User: The target is an AraC-type arabinose-binding/dimerisation domain-containing protein from Eubacteriales, possibly just one domain of it.

Target sequence: MEFRYYQMSAGSPILALLGQKWVQNYGNDVDYLHFHNYLEIGYCYGGDGFMVLGEEEKRFYGGIVTVIPPNYPHTTNSDIGTVSKWEYLFIDVEGFMKNSWIIRLRQKR

Starting minibinder: MKFKEYSEKKQKKIKKIAKKFEKKIFKTGEYSDDLLDEFEELNKVITEDEEEIEDEEELEELALKNYLDLFSGDTVFIFDLNKED

Structure prediction before any mutation:
Amino acid sequence: MEFRYYQMSAGSPILALLGQKWVQNYGNDVDYLHFHNYLEIGYCYGGDGFMVLGEEEKRFYGGIVTVIPPNYPHTTNSDIGTVSKWEYLFIDVEGFMKNSWIIRLRQKR
Amino acid sequence: MKFKEYSEKKQKKIKKIAKKFEKKIFKTGEYSDDLLDEFEELNKVITEDEEEIEDEEELEELALKNYLDLFSGDTVFIFDLNKED
Repeated sequence: MEFRYYQMSAGSPILALLGQKWVQNYGNDVDYLHFHNYLEIGYCYGGDGFMVLGEEEKRFYGGIVTVIPPNYPHTTNSDIGTVSKWEYLFIDVEGFMKNSWIIRLRQKR
Repeated sequence: MKFKEYSEKKQKKIKKIAKKFEKKIFKTGEYSDDLLDEFEELNKVITEDEEEIEDEEELEELALKNYLDLFSGDTVFIFDLNKED
């Protein structure tokens, strides 16, 4: 099982990997089970396949968004002969909540 | 509290807010303070039944715990941005 680390920008709890240059190609049994230290939000804008999400499998296709918790094992594999195109956003939920949302709650006083 | 432990009504509200958040991100490609509105709205939905707590620090800690349980727990959310719910 692989840990994939992403480094946040200074002062930002969000890392956005948006744009077509982040296209990932998968065969149907080559992706390794992995997880990230941050909340992962992925968007599939093309292609078809299946994800392993912990102990379940879910089908994906263009238009699907996945919200995967930190430290949650998963894989992404496209159907044989297809290319799936994904964009990703990673959020440090604890950092985001502590720095931004707590301040907004206090402003309601 | 885990997502699956919420009532079906509240689960539906949470999913609607999360979908709005995802639409803003992937349709605009921008991060902005408007995303904080979705998190605040989500907190209001999560804590709407917690009215017995008057201590502000305790309420803030519960809200943070609920957010962490929701997004850092054992639930994967899957939305189809091209479907109407």

How does the binder sit?

Model: All structures and binding effects here are model predictions, untested in the laboratory. The binder's first helix lies across a target sheet around I41, Y43 and V65. Its second and third helices meet the target's helical stretch, touching F96, M97 and W101 and forming salt bridges with R104, K108, R106 and R109. Binder residues F77, F79 and L81 make backbone hydrogen bonds with target V67, V65 and G63. This design is the first parent, the best so far, against which variants are compared.

User: Should L36M+L81I be avoided?

Model: Yes, predicted binding drops. In the binder's second helix, methionine 36 trades target F96 and S100 for W101 and L105, while isoleucine 81 keeps leucine's contacts. Leaving the hydrophobic F96 may be the cost, though neither substitution is isolated.

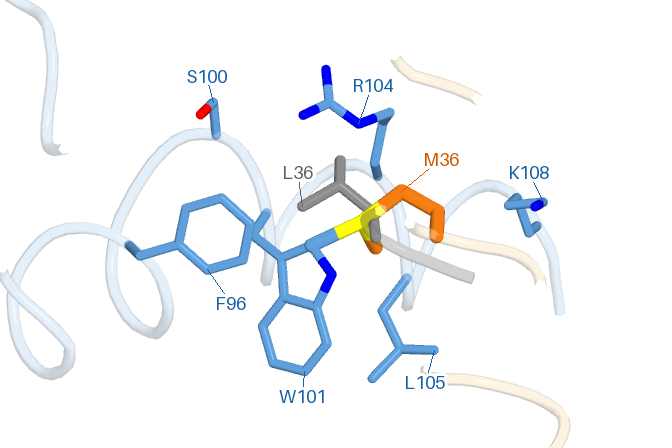
L36M near target F96, W101 and R104, with the old side chain gray, the new one orange and target residues blue. Only one of the repeated predictions is pictured each time, with dashes for its possible hydrogen bonds; the description keeps to bonds found in a majority of the models.

User: Does A63P+D74N improve complementarity with the target?

Model: No, predicted binding worsens greatly, and no reliable pose emerges. Binder A63 sits in the third helix against target W101, whereas loop residue D74 only grazes the target. Proline lacks the backbone NH a helix needs, making it the likelier culprit.

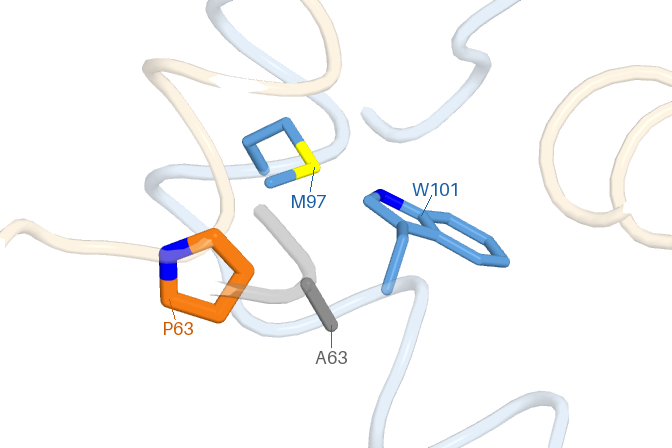
A63P with target M97 and W101.

User: Does F77L+F79N compromise recognition of the target?

Model: No, predicted recognition is essentially unaffected, although the pose shifts. Asparagine 79 gives up packing against target V65 and V67, but both binder strand positions retain their backbone hydrogen bonds. That pairing may matter more than the rings.

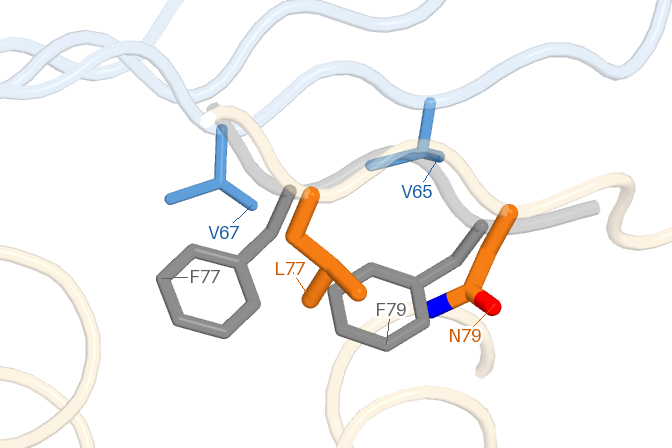
F79N and F77L with target V65 and V67.

User: What's the binding outcome of Y67F+V76A?

Model: A predicted reduction. Phenylalanine 67, in the binder's third helix, keeps target M97 but loses W101. Alanine 76, in the loop, still touches target L53 and Y72 and adds I68. Its smaller side chain may fill that spot less well, but either substitution could be responsible.

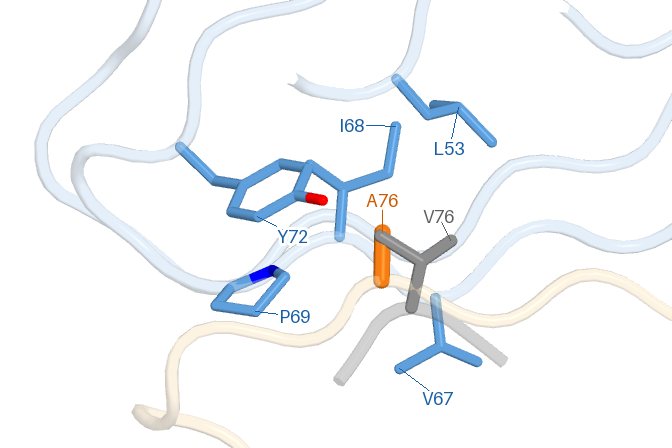
V76A with target L53, I68 and Y72.

User: Does T75S+V76Y leave affinity intact?

Model: No, predicted affinity drops. Binder position 75 hardly meets the target either way. Tyrosine 76 reaches target K58 and hydrogen-bonds to target E56, while binder S72 loses target P70. The larger ring may unsettle the loop despite its added contacts.

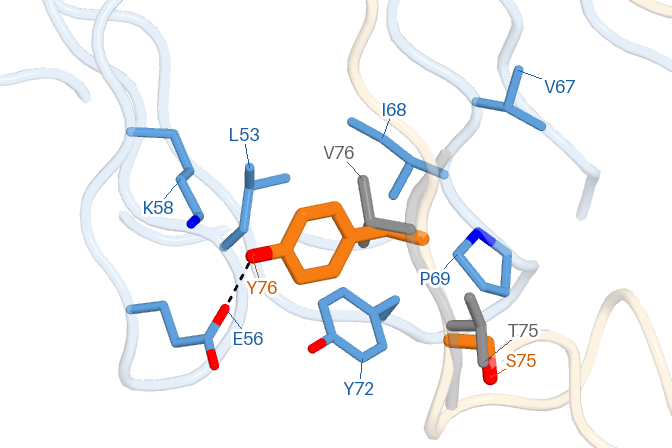
V76Y and T75S with target L53, E56, K58 and Y72.

User: Suppose F39L+L68V were present. Would the design become a poorer binder?

Model: No, it is modelled as about as good as before. Valine 68, in the third helix, still meets target V93. Leucine 39, in the second, lets go of target F96, and salt bridges from binder D37 and E40 to target R104 and K108 disappear, apparently at little cost.

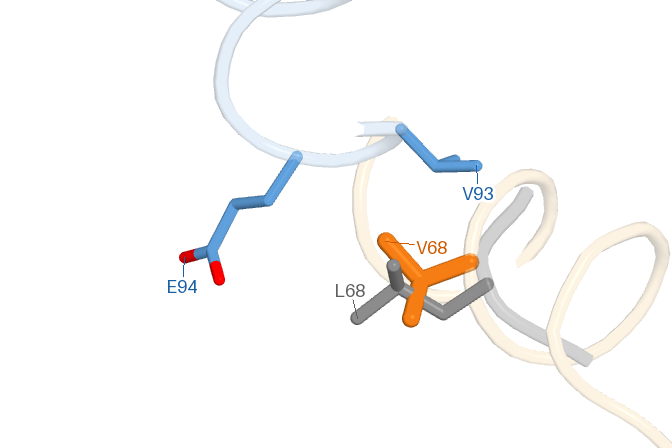
L68V with target V93 and E94.

User: Should F39Y+F77Y be avoided?

Model: Yes, predicted binding falls steeply, leaving no dependable pose. In the parent, these phenylalanines rest on target F96 and V67, respectively. Burying a hydroxyl against either nonpolar surface could be costly, but without a pose that remains conjecture.

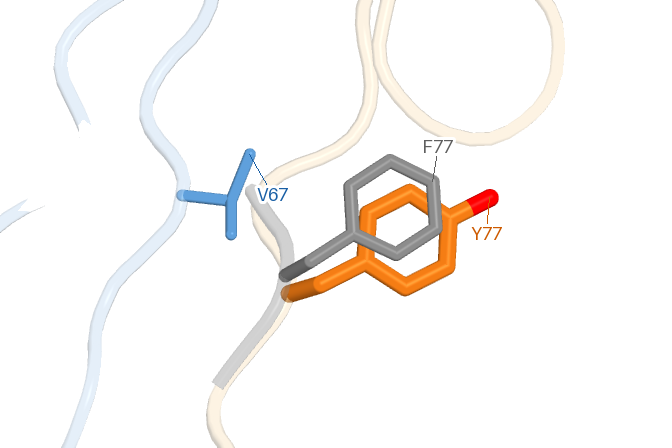
F77Y with target V67.

User: Does L36W+F79Q improve complementarity?

Model: No, computed binding worsens. Tryptophan 36 keeps target F96 but loses S100 and R104, and nearby salt bridges break. Glutamine 79 retains only its backbone bond to target V65. Since the earlier variant with asparagine there held up, the bulky tryptophan is the stronger suspect.

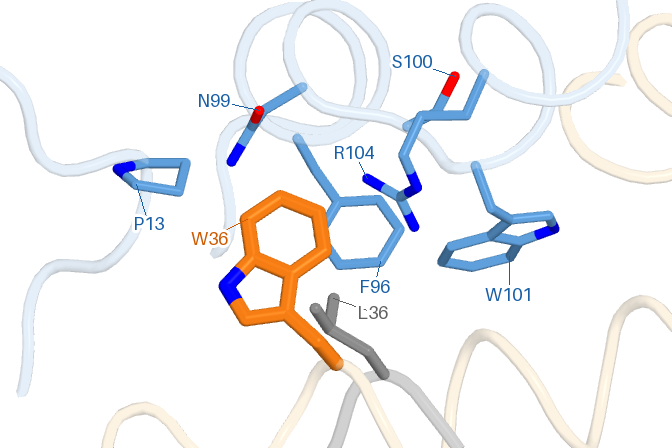
L36W with target F96, S100 and R104.

User: Does E22L+G73E compromise recognition?

Model: No, predicted recognition improves, and this becomes the parent. In the first helix, leucine 22 replaces a charged side chain against target I41, plausibly a better match for that nonpolar surface, although contact with target V65 goes. Glutamate 73 only brushes target P69, P70 and Y72, and binder L35 gains target I14. The credit cannot be divided between the substitutions.

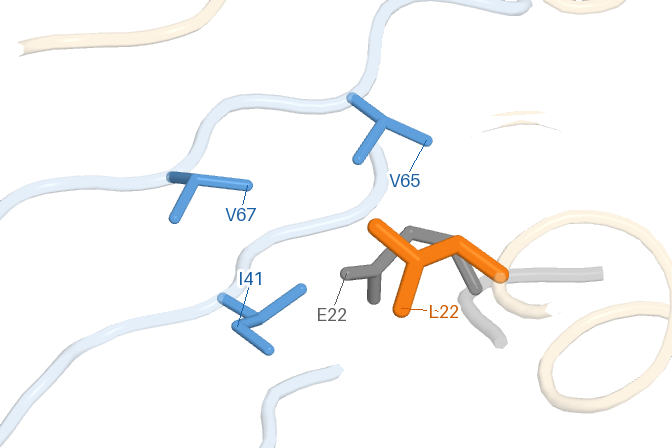
E22L with target I41, V65 and V67.

User: What's the binding outcome of L36R+S72M?

Model: Binding is expected to weaken. Arginine 36 loses target F96 and S100 and brings positive charge beside target R104, whose salt bridge with binder D37 disappears. That probably outweighs the new packing of methionine 72 against target P70 and V93.

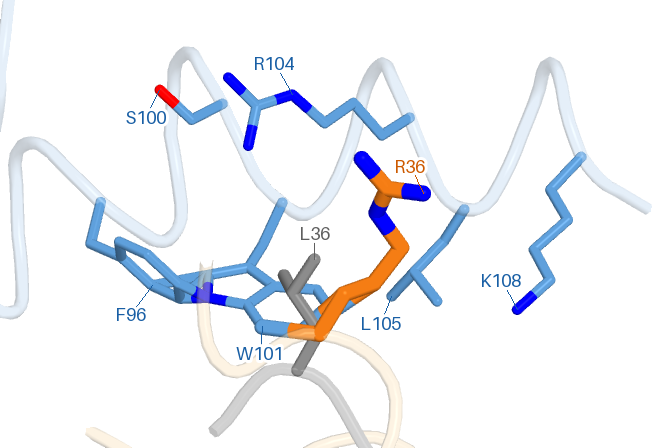
L36R with target F96, S100, W101 and R104.

User: Does L22P+N82D leave affinity intact?

Model: No, modelled affinity declines. Proline 22 touches target I41 and V65, while binder position 82 still just skims target G62 and G63. Proline may distort the first helix, which would fit binder F26 losing target V65.

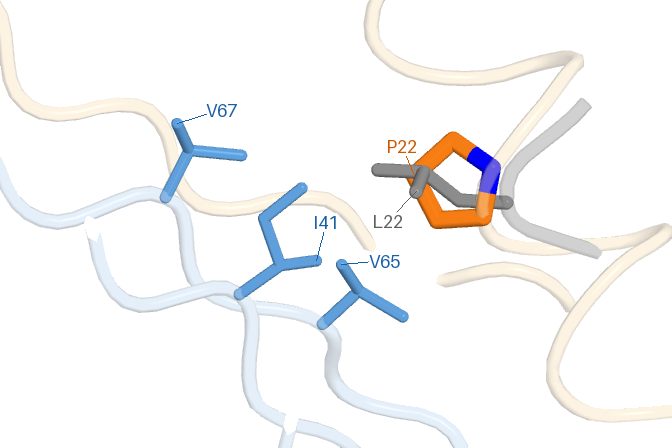
L22P with target I41, V65 and V67.

User: Suppose L68V+E73D were present. Would binding be poorer?

Model: No, the prediction is about level with the parent. Valine 68 withdraws from target V93 and only grazes E94, while aspartate 73 stays loosely beside target P69. Both positions seem to tolerate shortening.

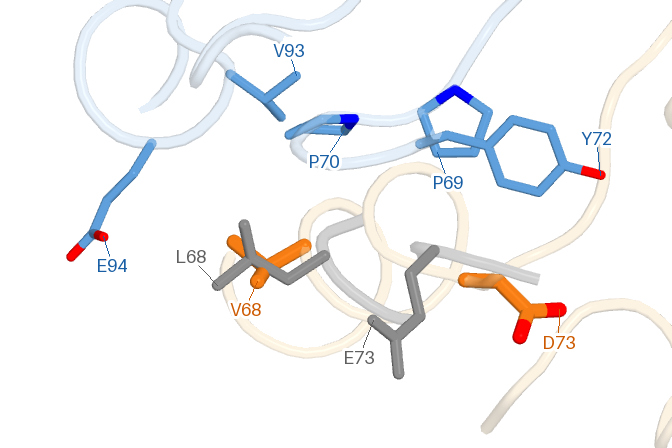
E73D and L68V with target P69, V93 and E94.

User: Should L68R+F71L be avoided?

Model: Not necessarily; the pair is predicted to be neutral. Arginine 68 exchanges packing on target V93 for a salt bridge with E94. Leucine 71, in the binder's loop, keeps target L39 and swaps V67 for V93. These trades may roughly cancel.

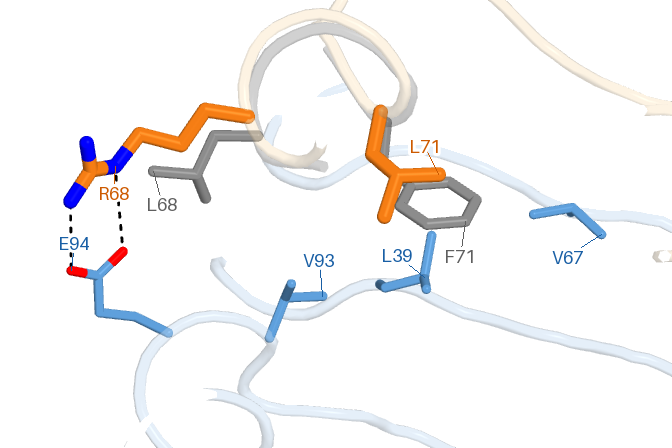
F71L and L68R with target L39, V67, V93 and E94.

User: Does V76E+I78Q improve complementarity?

Model: No, predicted binding is weaker. Glutamate 76 forms a salt bridge with target K58, and glutamine 78, on the binder's strand, adds target I64 and T66. Both put polar groups beside nonpolar target residues, L53 and I64 respectively, and shedding water there may cost more than the bridge repays.

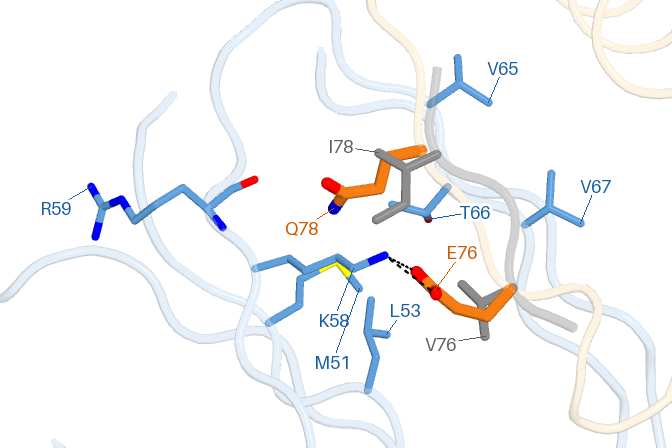
I78Q and V76E with target L53, K58 and T66.

User: Does F26L+L35Q compromise recognition?

Model: Yes, predicted recognition is severely compromised. Binder F26, in the first helix, spans target L18, I41, Y43, V65 and E87; leucine keeps only Y43. Glutamine 35, in the second helix, abandons target I14, I91 and F96. Losing hydrophobic packing at both sites probably explains the large drop.

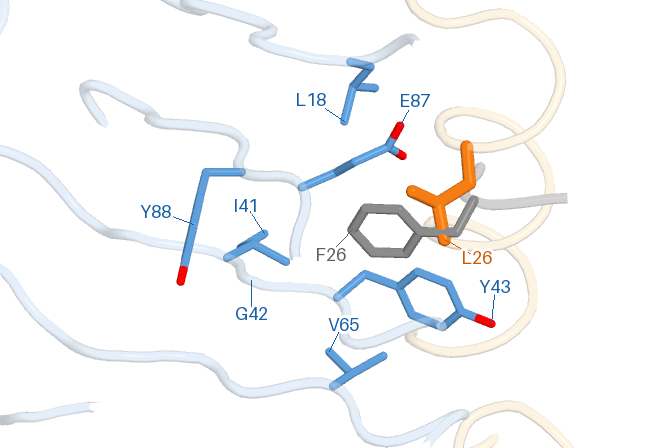
F26L with target L18, I41, Y43, V65 and E87.

User: What's the binding outcome of G29W+E54D?

Model: A large predicted reduction. Tryptophan 29, in a binder loop, settles against target L18 and E87, but binder F26 loses E87 and binder Y31 loses target A16 and L89. Binder position 54 makes no lasting contact either way. The loop may need glycine's small size or flexibility to seat its neighbours.

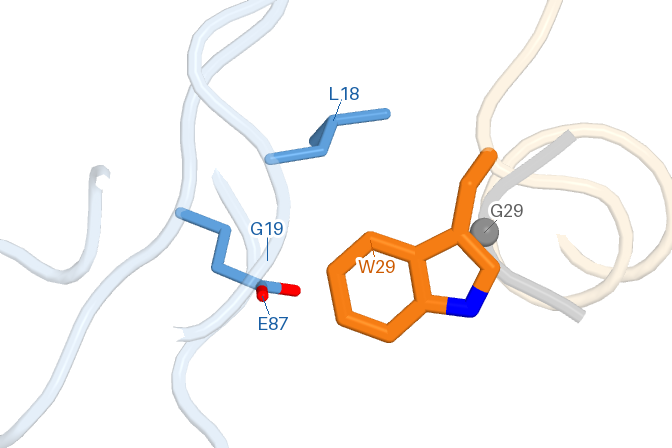
G29W with target L18, G19 and E87.

User: Does F77V+L81K leave affinity intact?

Model: No, computed affinity falls sharply. Valine 77 keeps its packing and backbone bond with target V67. Lysine 81 holds target Y43 and G63 but loses V65, as does binder F26. A charge beside this hydrophobic patch is a plausible cause, though the smaller valine may contribute.

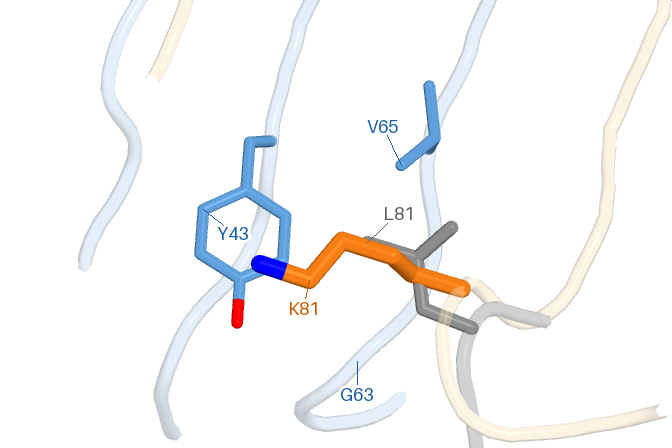
L81K with target Y43, G63 and V65.

User: Suppose L35I+L81M were present. Would the design bind less well?

Model: No, it is expected to bind about as well. Isoleucine 35 keeps target F96 while losing I14 and I91. Methionine 81 loses target Y43 but retains V65 and the backbone bond to G63. Staying nonpolar and holding those contacts may be enough.

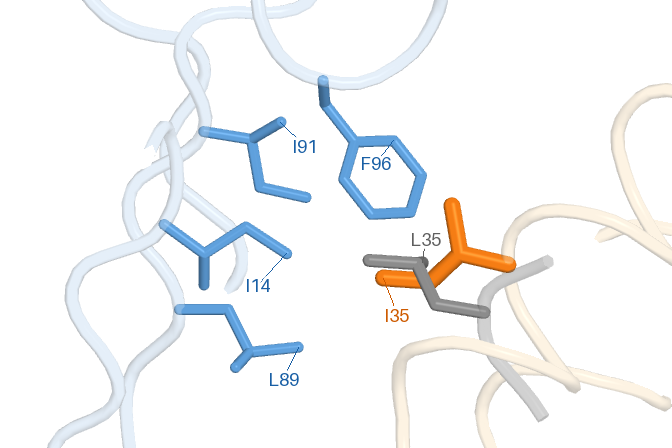
L35I with target I14, I91 and F96.

User: Should A18Q+Y67Q be avoided?

Model: No, the pair boosts predicted binding and becomes the parent. Glutamine 18, in the first helix, comes into light contact with target V67, while glutamine 67 still lies against target M97. Binder E40 gains a salt bridge with target R104, and binder L68 gains target E94. These modest changes do not clearly explain the gain or show which substitution supplies it.

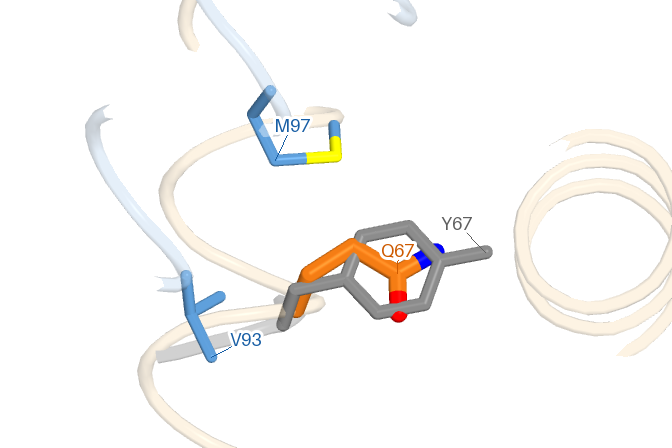
Y67Q with target V93 and M97.

User: Which design is best overall, and what does this target want?

Model: The best carries A18Q+E22L+Y67Q+G73E. It is predicted to bind far better than the start, with a confidently modelled interface.

Final sequence: MKFKEYSEKKQKKIKKIQKKFLKKIFKTGEYSDDLLDEFEELNKVITEDEEEIEDEEELEELALKNQLDLFSEDTVFIFDLNKED

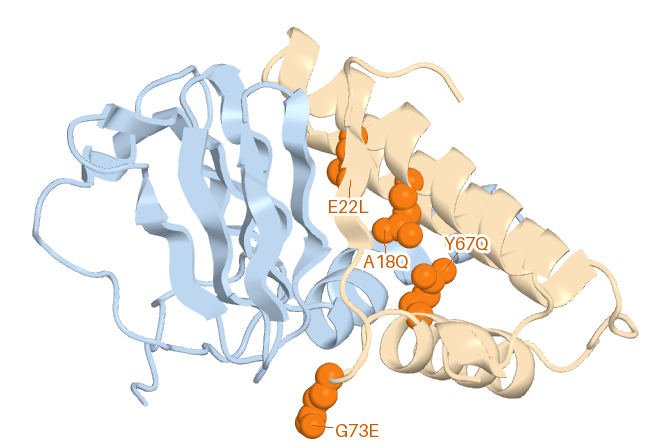
The whole final complex, with the target pale blue, the binder pale orange and side chains that differ from the start as orange spheres.

The predictions favor hydrophobic coverage of the target's sheet and F96, although paired substitutions make each position's role an inference. On the binder, that means leucine at 22 against target I41, the broad ring of F26, Y31 against target I14, A16 and L89, and a nonpolar residue at 35. Leucine at 36 and valine at 76 are worth keeping, since every variant replacing either fares worse.

They also favor backbone pairing from binder 77, 79 and 81 to target V67, V65 and G63, with leucine or methionine at 81. Acidic binder residues 37, 40, 56 and 60 complement the target's basic R104, K108, R109 and R106, though some bridges appear dispensable. Glutamines at binder 18 and 67 are favored together, and 68 accepts varied side chains.

The models argue against helix prolines at binder 22 or 63, bulk at 29, positive charge at 36 or 81, and tyrosines at 39 and 77 together. Added contacts alone are a poor guide, especially when they displace existing hydrophobic packing.